# Designing a nanobody against a DUF2750 domain-containing protein

The target is a DUF2750 domain-containing protein from Massilia sp. Root335.

Target sequence: MIDTEQVKAVVRLPAPQRYEYFVKRVAATGTVWGLYRNGWALAKKDDGTLVFAMWPDREFARLCAEFEWDGYEPHAFALDELLGELLPQLQQDGLVPGIFRTPGSKGVMPTPGLLRVDLEDELRSLDA

Starting nanobody, numbered sequentially along the chain: QVQLQESGGGLVQAGGSLRLSCAASEHTDSISVVGWFRQAPGKEREFVAAIYLDIDLDYYADSVKGRFTISRDNAKRTQYLQMSSLKPEDTAVYYCAAVLRKITVNGLNSKLYWGQGTQVTVSS

A model of the two together, with the target as the first chain:
């Protein structure tokens, strides 16, 4: 469990730094978090594109669930599942991942391909 | 049932200040998060500020950071939104929100309550 002081420091970061934190933490832990209640939590861009919300730790997802997704629960899935199954499905269906949003900030919304590259690059750096 | 009642809205000139209050209708030990949202005409309701009481985190939307301050008087069970350096784009109906948590046999459940809203109008 991430400690409270780290939660408070990280959640206040600007979206680009939260994206970088996500990539590093998910590559290190092998775990991604979403919000679930009879389906995964989605958001919508101004142009109508659906956004699959995901977080690097349970606690960050919980902070968003308090208001925007009341009744949703944090739910983990494996990094291998993100890379091998979810990202290809998002690409096929015209959705984008939404990375580490907070109640007051939507977060970075990369293409599925860009997120894959960033995660794979981080994984390779950990193996060095 | 918990009812939330906002007060303090009104008309203010750009650059001015306003303080909103929100009081719960009854005392409850189960409030875990308090917050403020706003909705401008033709827009979706948007997050403004919150206090996550369990970790003592106050958090703000980027659009209001540095201008607005959320606070809470626990003895009175009242939260406040101090708004300063107001801009015409801050014009909206402001809603108070609270999340109550209860322990049940099936775990920890939460419920989100909303106030009725108070109008803030910032003239240029």
């Amino acid at each position: 469990m991430i400690d409270t002081e780290q939660v408070k420091a990280v959640v206040r970061l600007p979206a680009p730094q939260r994206y970088e934190y996500f990539v590093k933490r998910v590559a290190a832990t092998g775990t991604v978090w979403g919000l679930y209640r009879n389906g995964w939590a989605l958001a919508k861009k101004d142009d109508g594109t659906l956004v699959f919300a995901m977080w690097p730790d349970r606690e960050f997802a919980r902070l968003c669930a308090e208001f925007e997704w009341d009744g949703y629960e944090p739910h983990a899935f494996a990094l291998d599942e993100l890379l091998g199954e979810l990202l290809p499905q998002l690409q096929q269906d015209g959705l984008v991942p939404g990375i580490f949003r907070t109640p007051g900030s939507k977060g970075v919304m990369p293409t599925p391909g860009l997120l894959r590259v960033d995660l794979e690059d981080e994984l390779r750096s950990l193996d060095a | 049932q918990v009812q939330l009642q906002e007060s303090g809205g009104g008309l203010v000139q750009a650059g001015g200040s306003l303080r909103l209050s929100c009081a719960a209708s009854e005392h409850t030990d189960s409030i875990s998060v308090v917050g403020w949202f706003r909705q401008a005409p033709g827009k979706e309701r948007e997050f403004v500020a919150a206090i996550y009481l369990d970790i003592d985190l106050d958090y703000y939307a980027d659009s209001v950071k540095g201008r607005f301050t959320i606070s809470r008087d626990n003895a009175k069970r009242t939260q406040y939104l101090q708004m300063s350096s107001l801009k015409p784009e801050d014009t909206a109906v402001y809603y108070c929100a609270a999340v109550l948590r209860k322990i049940t046999v099936n775990g920890l459940n939460s419920k989100l309550y909303w106030g009725q809203g108070t109008q803030v109008t910032v003239s240029s």

All structures and effects described here are computed predictions, and none has been checked by experiment.

## CDR2 and the neighboring loops

Design 1 introduces G35N, Y52W, Y59R and L112I into the starting nanobody, the initial working design. In CDR2, Tyr52 lies against target Leu63 and Glu66 and hydrogen-bonds to the Leu63 backbone. Tyr59 covers target Val11, Arg12, Thr102 and Pro103, with a hydrogen bond to Thr102. Leu112 in CDR3 touches target Phe67 and Asp70, while Gly35 in CDR1 has no lasting contact.

The design ranks far lower and has no reliable binding pose. An arginine beside target Arg12 could be repelled, and tryptophan may crowd position 52, but the effects cannot be separated.

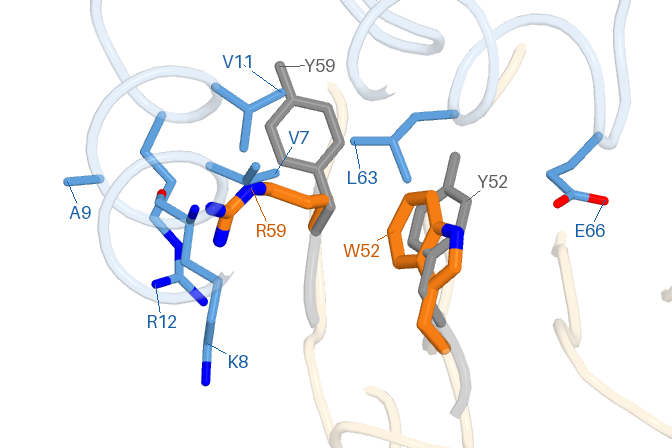
Y59R and Y52W overlaid on the earlier pose near target Val11, Arg12, Leu63 and Glu66, with old side chains gray, new ones orange and target residues blue. Throughout, dashed lines are the polar contacts of just the one model drawn; the description keeps to bonds found in a majority of the models.

Design 2 combines L57Y in CDR2 with V99L and S110D in CDR3. Leu57 rests on Lys8 and Val11 of a target helix, Val99 grazes target Glu66 and Phe67, and Ser110 makes no regular contact. Predicted affinity falls sharply, and the complex cannot be modelled with confidence. The larger side chains may not fit, or the new aspartate may be unwelcome near the target's acidic residues.

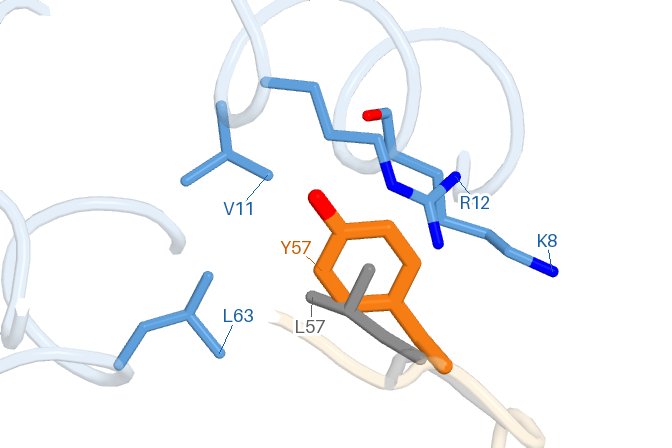
L57Y overlaid on the earlier pose, with target Lys8, Val11, Arg12 and Leu63.

Design 3 carries only D58E. Asp58 holds target Arg12 through both a backbone hydrogen bond and a salt bridge. The ranking is essentially unchanged, and the mutation is not kept. Glu58 preserves the backbone bond but loses the salt bridge, and binder Leu112 loses contact with target Asp70. The salt bridge therefore seems to contribute little, as is common for ion pairs exposed to water.

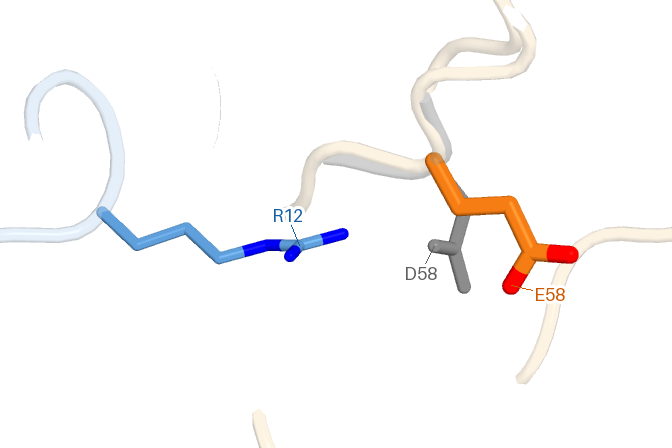
D58E beside target Arg12.

Design 4 makes the mutation D56N, at a residue whose backbone hydrogen-bonds to target Lys8. The predicted effect is neutral, so the working design stays as it is. Asn56 retains the bond, and the backbone of neighboring Ile55 also engages Lys8. A main-chain interaction needs no particular side-chain charge, which probably explains the tolerance.

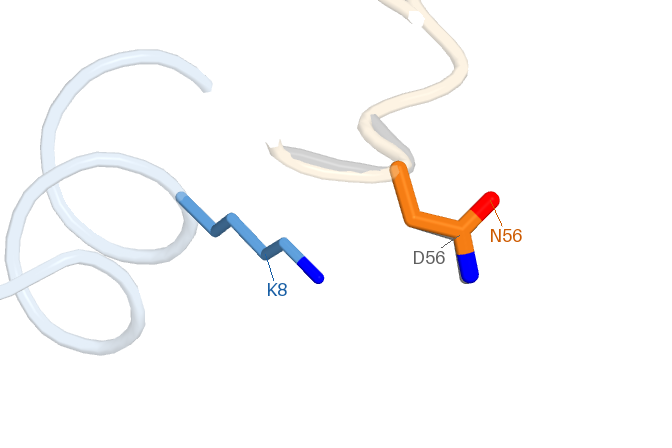
D56N beside target Lys8.

Design 5 brings together G35N, Y52R and I55L. Gly35 has no stable partner, Tyr52 lies on target Leu63 and Glu66, and Ile55 touches target Thr4. The result is far inferior by the score, with no dependable pose. Although arginine might pair with Glu66, it is a poor substitute for a ring against Leu63. G35N, shared with design 1, is another possible cause.

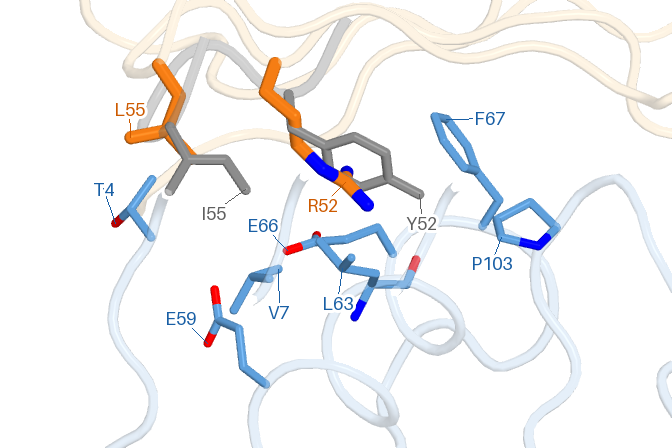
Y52R and I55L overlaid on the earlier pose, with target Thr4, Leu63, Glu66 and Phe67.

## The CDR1 side of the interface

Design 6 contains V33Y, I55L, K111N and L112V. Val33 in CDR1 sits against target Glu66 and Phe67, Ile55 meets target Thr4, and Leu112 meets target Phe67 and Asp70. Lys111 has no persistent contact. The predicted effect is strongly negative, and the nanobody's placement becomes uncertain. Tyrosine may be too large for position 33, while valine at 112 may fall short of Phe67.

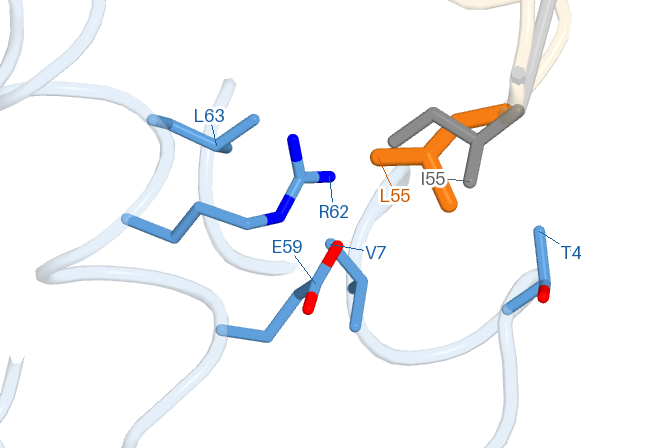
I55L with target Thr4, Val7, Glu59, Arg62 and Leu63.

Design 7 joins G35L, D58E and L112D, altering the noncontacting glycine, the partner of target Arg12, and the leucine against target Phe67 and Asp70. It ranks far lower, without a trustworthy pose. Because D58E alone is neutral, suspicion falls on the other mutations. Asp112 would put a negative charge beside target Asp70, and Leu35 adds bulk where there was no side chain.

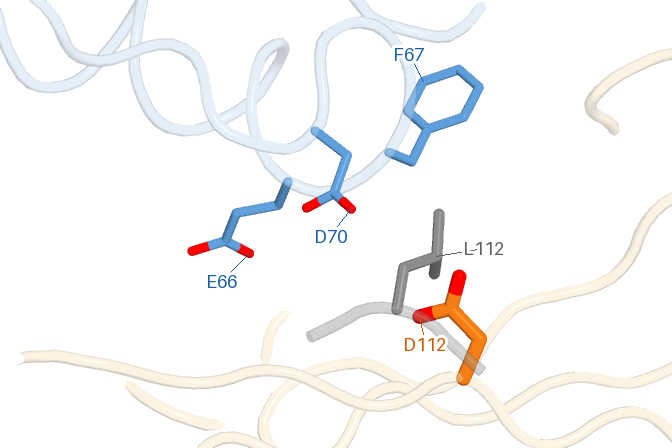
L112D with target Glu66, Phe67 and Asp70.

Design 8 combines V33I, Y59S and S110D. Val33 contacts target Glu66 and Phe67, Tyr59 spans the surface from target Val11 to Pro103, and Ser110 has no steady partner. Predicted affinity falls steeply, and no convincing complex emerges. Serine is probably too small to cover Val11 and Pro103, although the extra bulk at 33 or the acid at 110 could also be responsible.

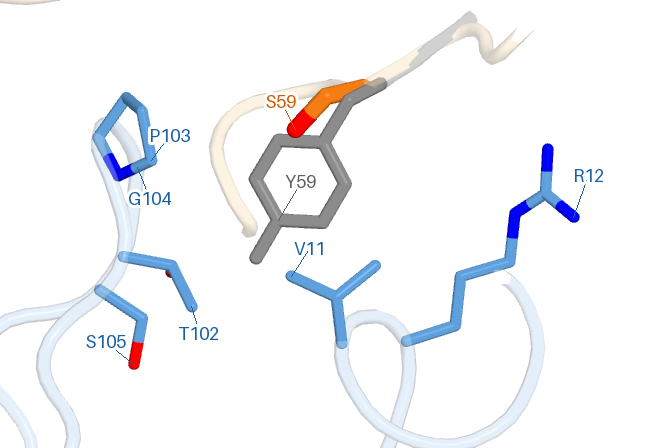
Y59S overlaid on the earlier pose, with target Val11, Arg12, Thr102 and Pro103.

Design 9 introduces S32N, V33A, Y52F and Y59L. Ser32 has no regular contact, and Val33 touches target Glu66 and Phe67. Tyr52 and Tyr59 hydrogen-bond to the target's Leu63 backbone and Thr102, respectively. This design ranks higher and becomes the working design.

Asn32 now hydrogen-bonds to target Glu66, and Ala33 stays against Phe67. Phe52 contacts target Phe67 and Pro103 as well as Leu63 and Glu66, while Leu59 keeps Val11 and Pro103. Both tyrosine hydroxyls are thus dispensable in this combination. A smaller residue at 33 may let the ring at 52 settle against Phe67, but no mutation can be credited individually.

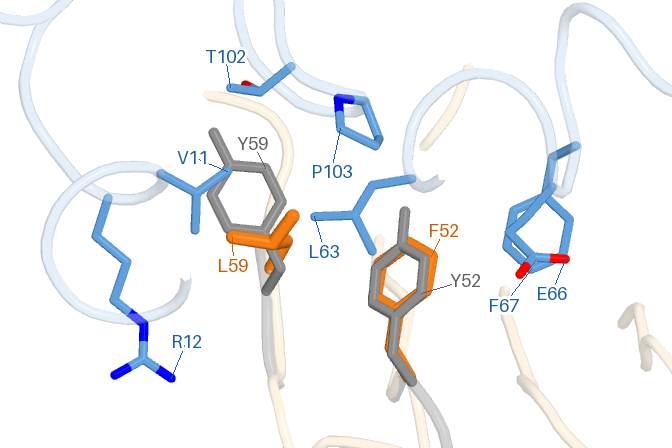
Y59L and Y52F with target Val11, Leu63, Glu66, Phe67 and Pro103.

## Around target Phe67 and Lys8

Design 10 makes the single mutation L112R, where leucine lies against target Phe67 and Asp70. Predicted affinity rises, and the mutation is carried forward. Arg112 keeps that packing, forms a salt bridge with Asp70 and hydrogen-bonds to the backbone of target Ala65 and Glu66. Framework Phe37 also gains contact with target Glu68. Arginine probably suits this site because its hydrocarbon stem can rest on the aromatic ring while its charged tip reaches the acid and the carbonyls at the helix end.

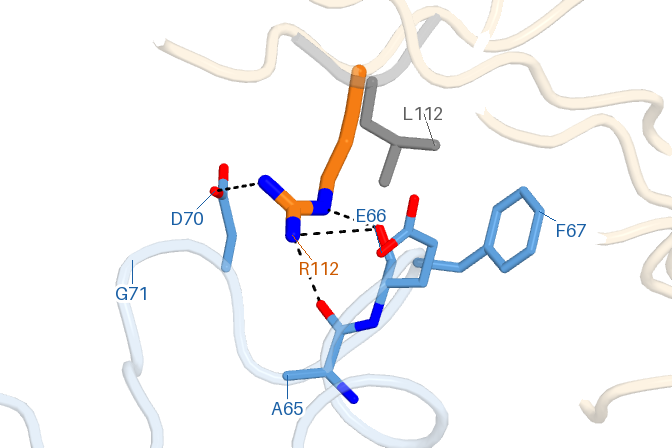
L112R with target Ala65, Glu66, Phe67 and Asp70.

Design 11 applies A33W, G35V and R112N. In the working design, Ala33 touches target Glu66 and Phe67, Gly35 just brushes Phe67, and Arg112 binds the helix end and Asp70. The design is far inferior by the score and yields no credible pose. Tryptophan and valine probably crowd Phe67, while the short, neutral asparagine cannot form arginine's salt bridge.

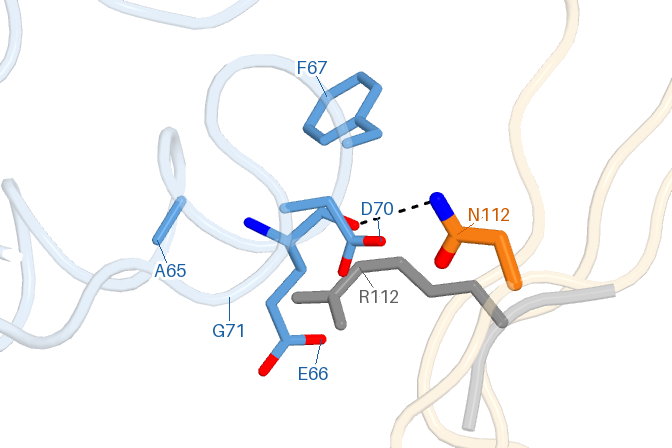
R112N with target Ala65, Glu66, Phe67 and Asp70.

Design 12 carries D56W, again at the residue bonded through its backbone to target Lys8. Predicted affinity holds steady, and the mutation is not adopted. Trp56 makes the same bond and adds no packing. Since aspartate, asparagine and tryptophan perform alike, this side chain probably points toward solvent.

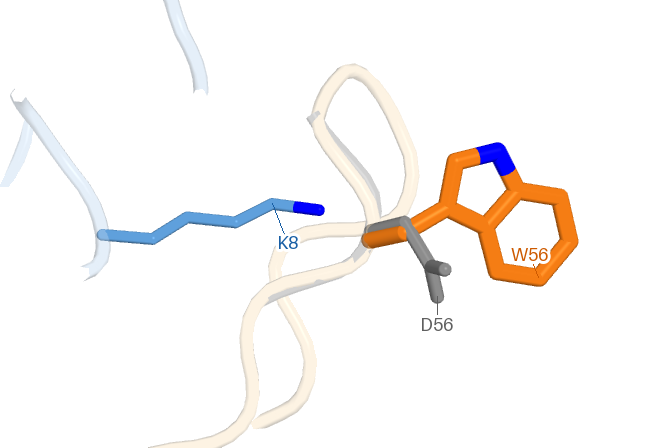
D56W beside target Lys8.

Design 13 makes the mutation F52I, replacing the ring that lies across target Leu63, Glu66 and Phe67. The predicted effect is large and negative. Ile52 reaches only Leu63. Elsewhere, binder Phe37 loses target Glu68 and binder Ala97 loses target Phe67, and easing a like-charge approach between binder Asp54 and target Glu59 does not compensate. Hydrophobicity alone appears insufficient here: the reach and flat face of the ring seem to seat the surrounding interface.

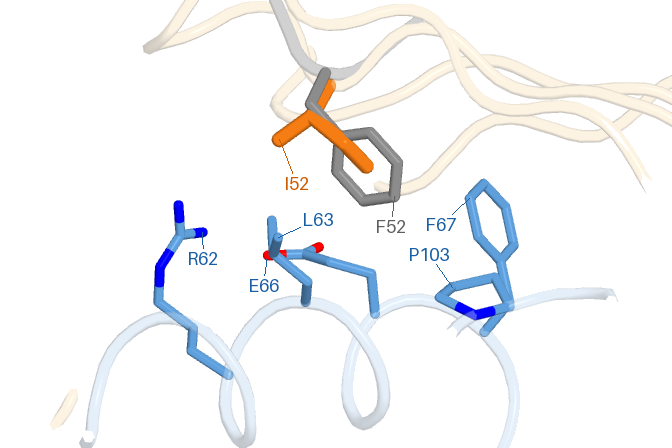
F52I with target Leu63, Glu66, Phe67 and Pro103.

## CDR3 and the edge of CDR2

Design 14 combines D56N, L59Y and S110K. Asp56 makes its backbone bond to target Lys8, Leu59 touches target Val11 and Pro103, and Ser110 has no lasting contact. It ranks level with the working design and is set aside.

Asn56 keeps the backbone bond. Tyr59 regains target Arg12 and Thr102, hydrogen-bonding to Thr102 and the Val11 backbone. Lys110 forms a salt bridge with target Glu66 but also approaches the like-charged Arg62. That repulsion may offset the gains, and a richer set of contacts need not mean a higher ranking.

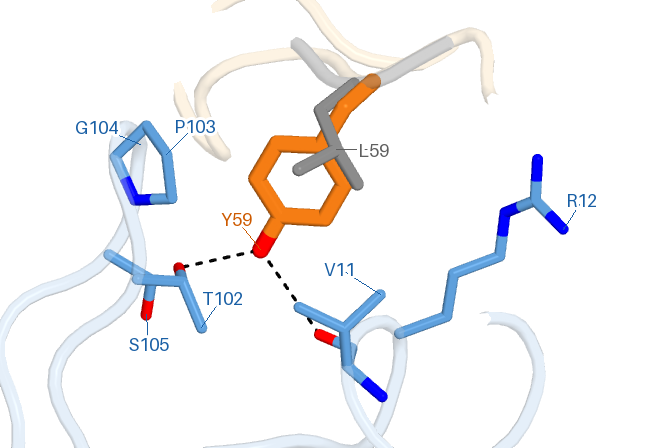
L59Y with target Val11, Arg12, Thr102 and Pro103.

Design 15 groups D56N and S110K with I103K in CDR3. Of the original residues, only Asp56 steadily contacts the target, at Lys8. The design is superior by the score, and all three mutations enter the working design.

Asn56 retains its bond, Lys110 hydrogen-bonds to the backbone of target Ala65, and framework Trp114 gains contact with target Phe67. Lys103 forms no steady contact, so any contribution from it is not explained by direct interactions. Added positive charge may complement this acidic part of the target, but the comparison with design 14 does not isolate I103K, because position 59 also differs.

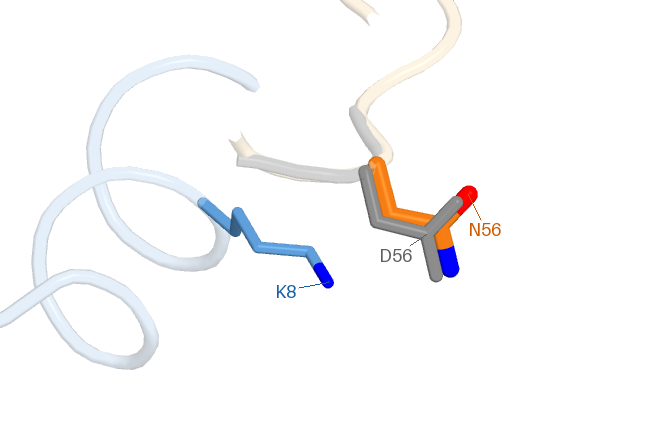
D56N beside target Lys8.

Design 16 makes the reversion R112L. Arg112 contacts target Phe67, pairs with Asp70 and hydrogen-bonds to the backbone from Ala65 to Phe67. The score barely moves, and the working design keeps its arginine.

Leu112 preserves the packing, while binder Lys110 takes over the Asp70 salt bridge and bonds to the backbone of target Glu66. Binder Asn32 loses its bond to Glu66, and Trp114 loses Phe67. The lysine apparently stands in for the arginine, which would explain why position 112 matters less here than in design 10.

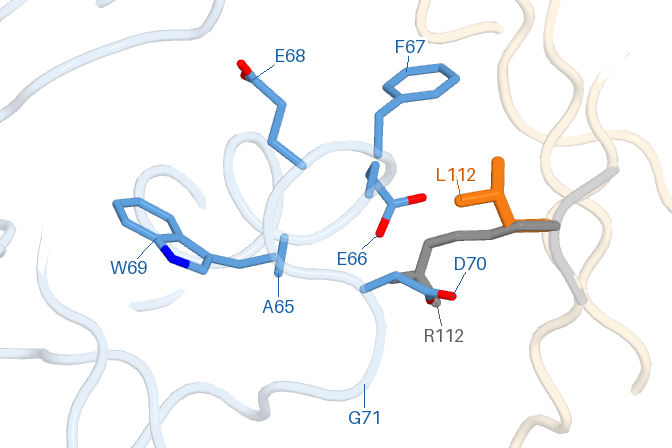
R112L with target Ala65, Glu66, Phe67 and Asp70.

## What the target wants from a binder

Design 15 is the best overall, ranking far above the start with a confidently predicted interface. It carries S32N, V33A, Y52F, D56N, Y59L, I103K, S110K and L112R.

Final sequence: QVQLQESGGGLVQAGGSLRLSCAASEHTDSINAVGWFRQAPGKEREFVAAIFLDINLDLYADSVKGRFTISRDNAKRTQYLQMSSLKPEDTAVYYCAAVLRKKTVNGLNKKRYWGQGTQVTVSS

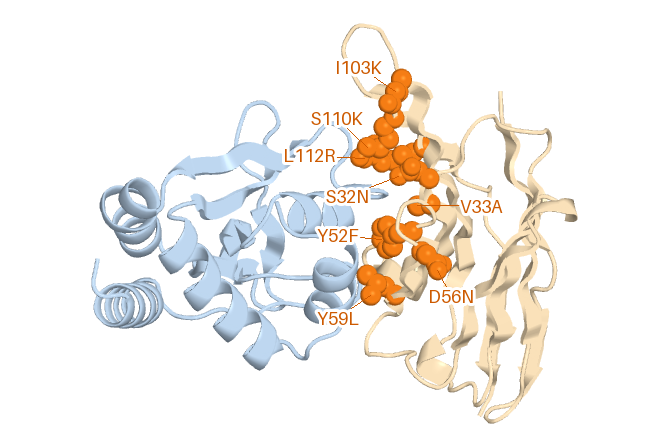
The final complex, with the target pale blue, the nanobody pale orange and the side chains that differ from the start as orange spheres.

The predictions favor a close-fitting nonpolar surround for target Phe67, supplied by binder Ala33, Phe37, Ala50, Phe52, Ala97, Val99 and Trp114. Position 52 has the clearest requirement: a six-membered aromatic ring, for which isoleucine is a poor replacement. Small residues look safest at 33 and 35, although larger ones appear only alongside other mutations.

Toward target Glu66 and Asp70, the predictions favor hydrogen-bond donors such as Asn32 and a long, positively charged side chain at 112 or 110. Leucine is acceptable at 112 when Lys110 can reach Asp70. Along CDR2, Leu57 and either leucine or tyrosine at 59 cover target Val11, with position 59 also reaching Pro103. Positions 56 and 58 act mainly through their backbones and tolerate the substitutions tried.

The main change to avoid is loss of the ring at 52. With less certainty, since the evidence comes from combined mutations, the predictions also disfavor added bulk beside target Phe67, serine or arginine at 59, and aspartate at 110 or 112.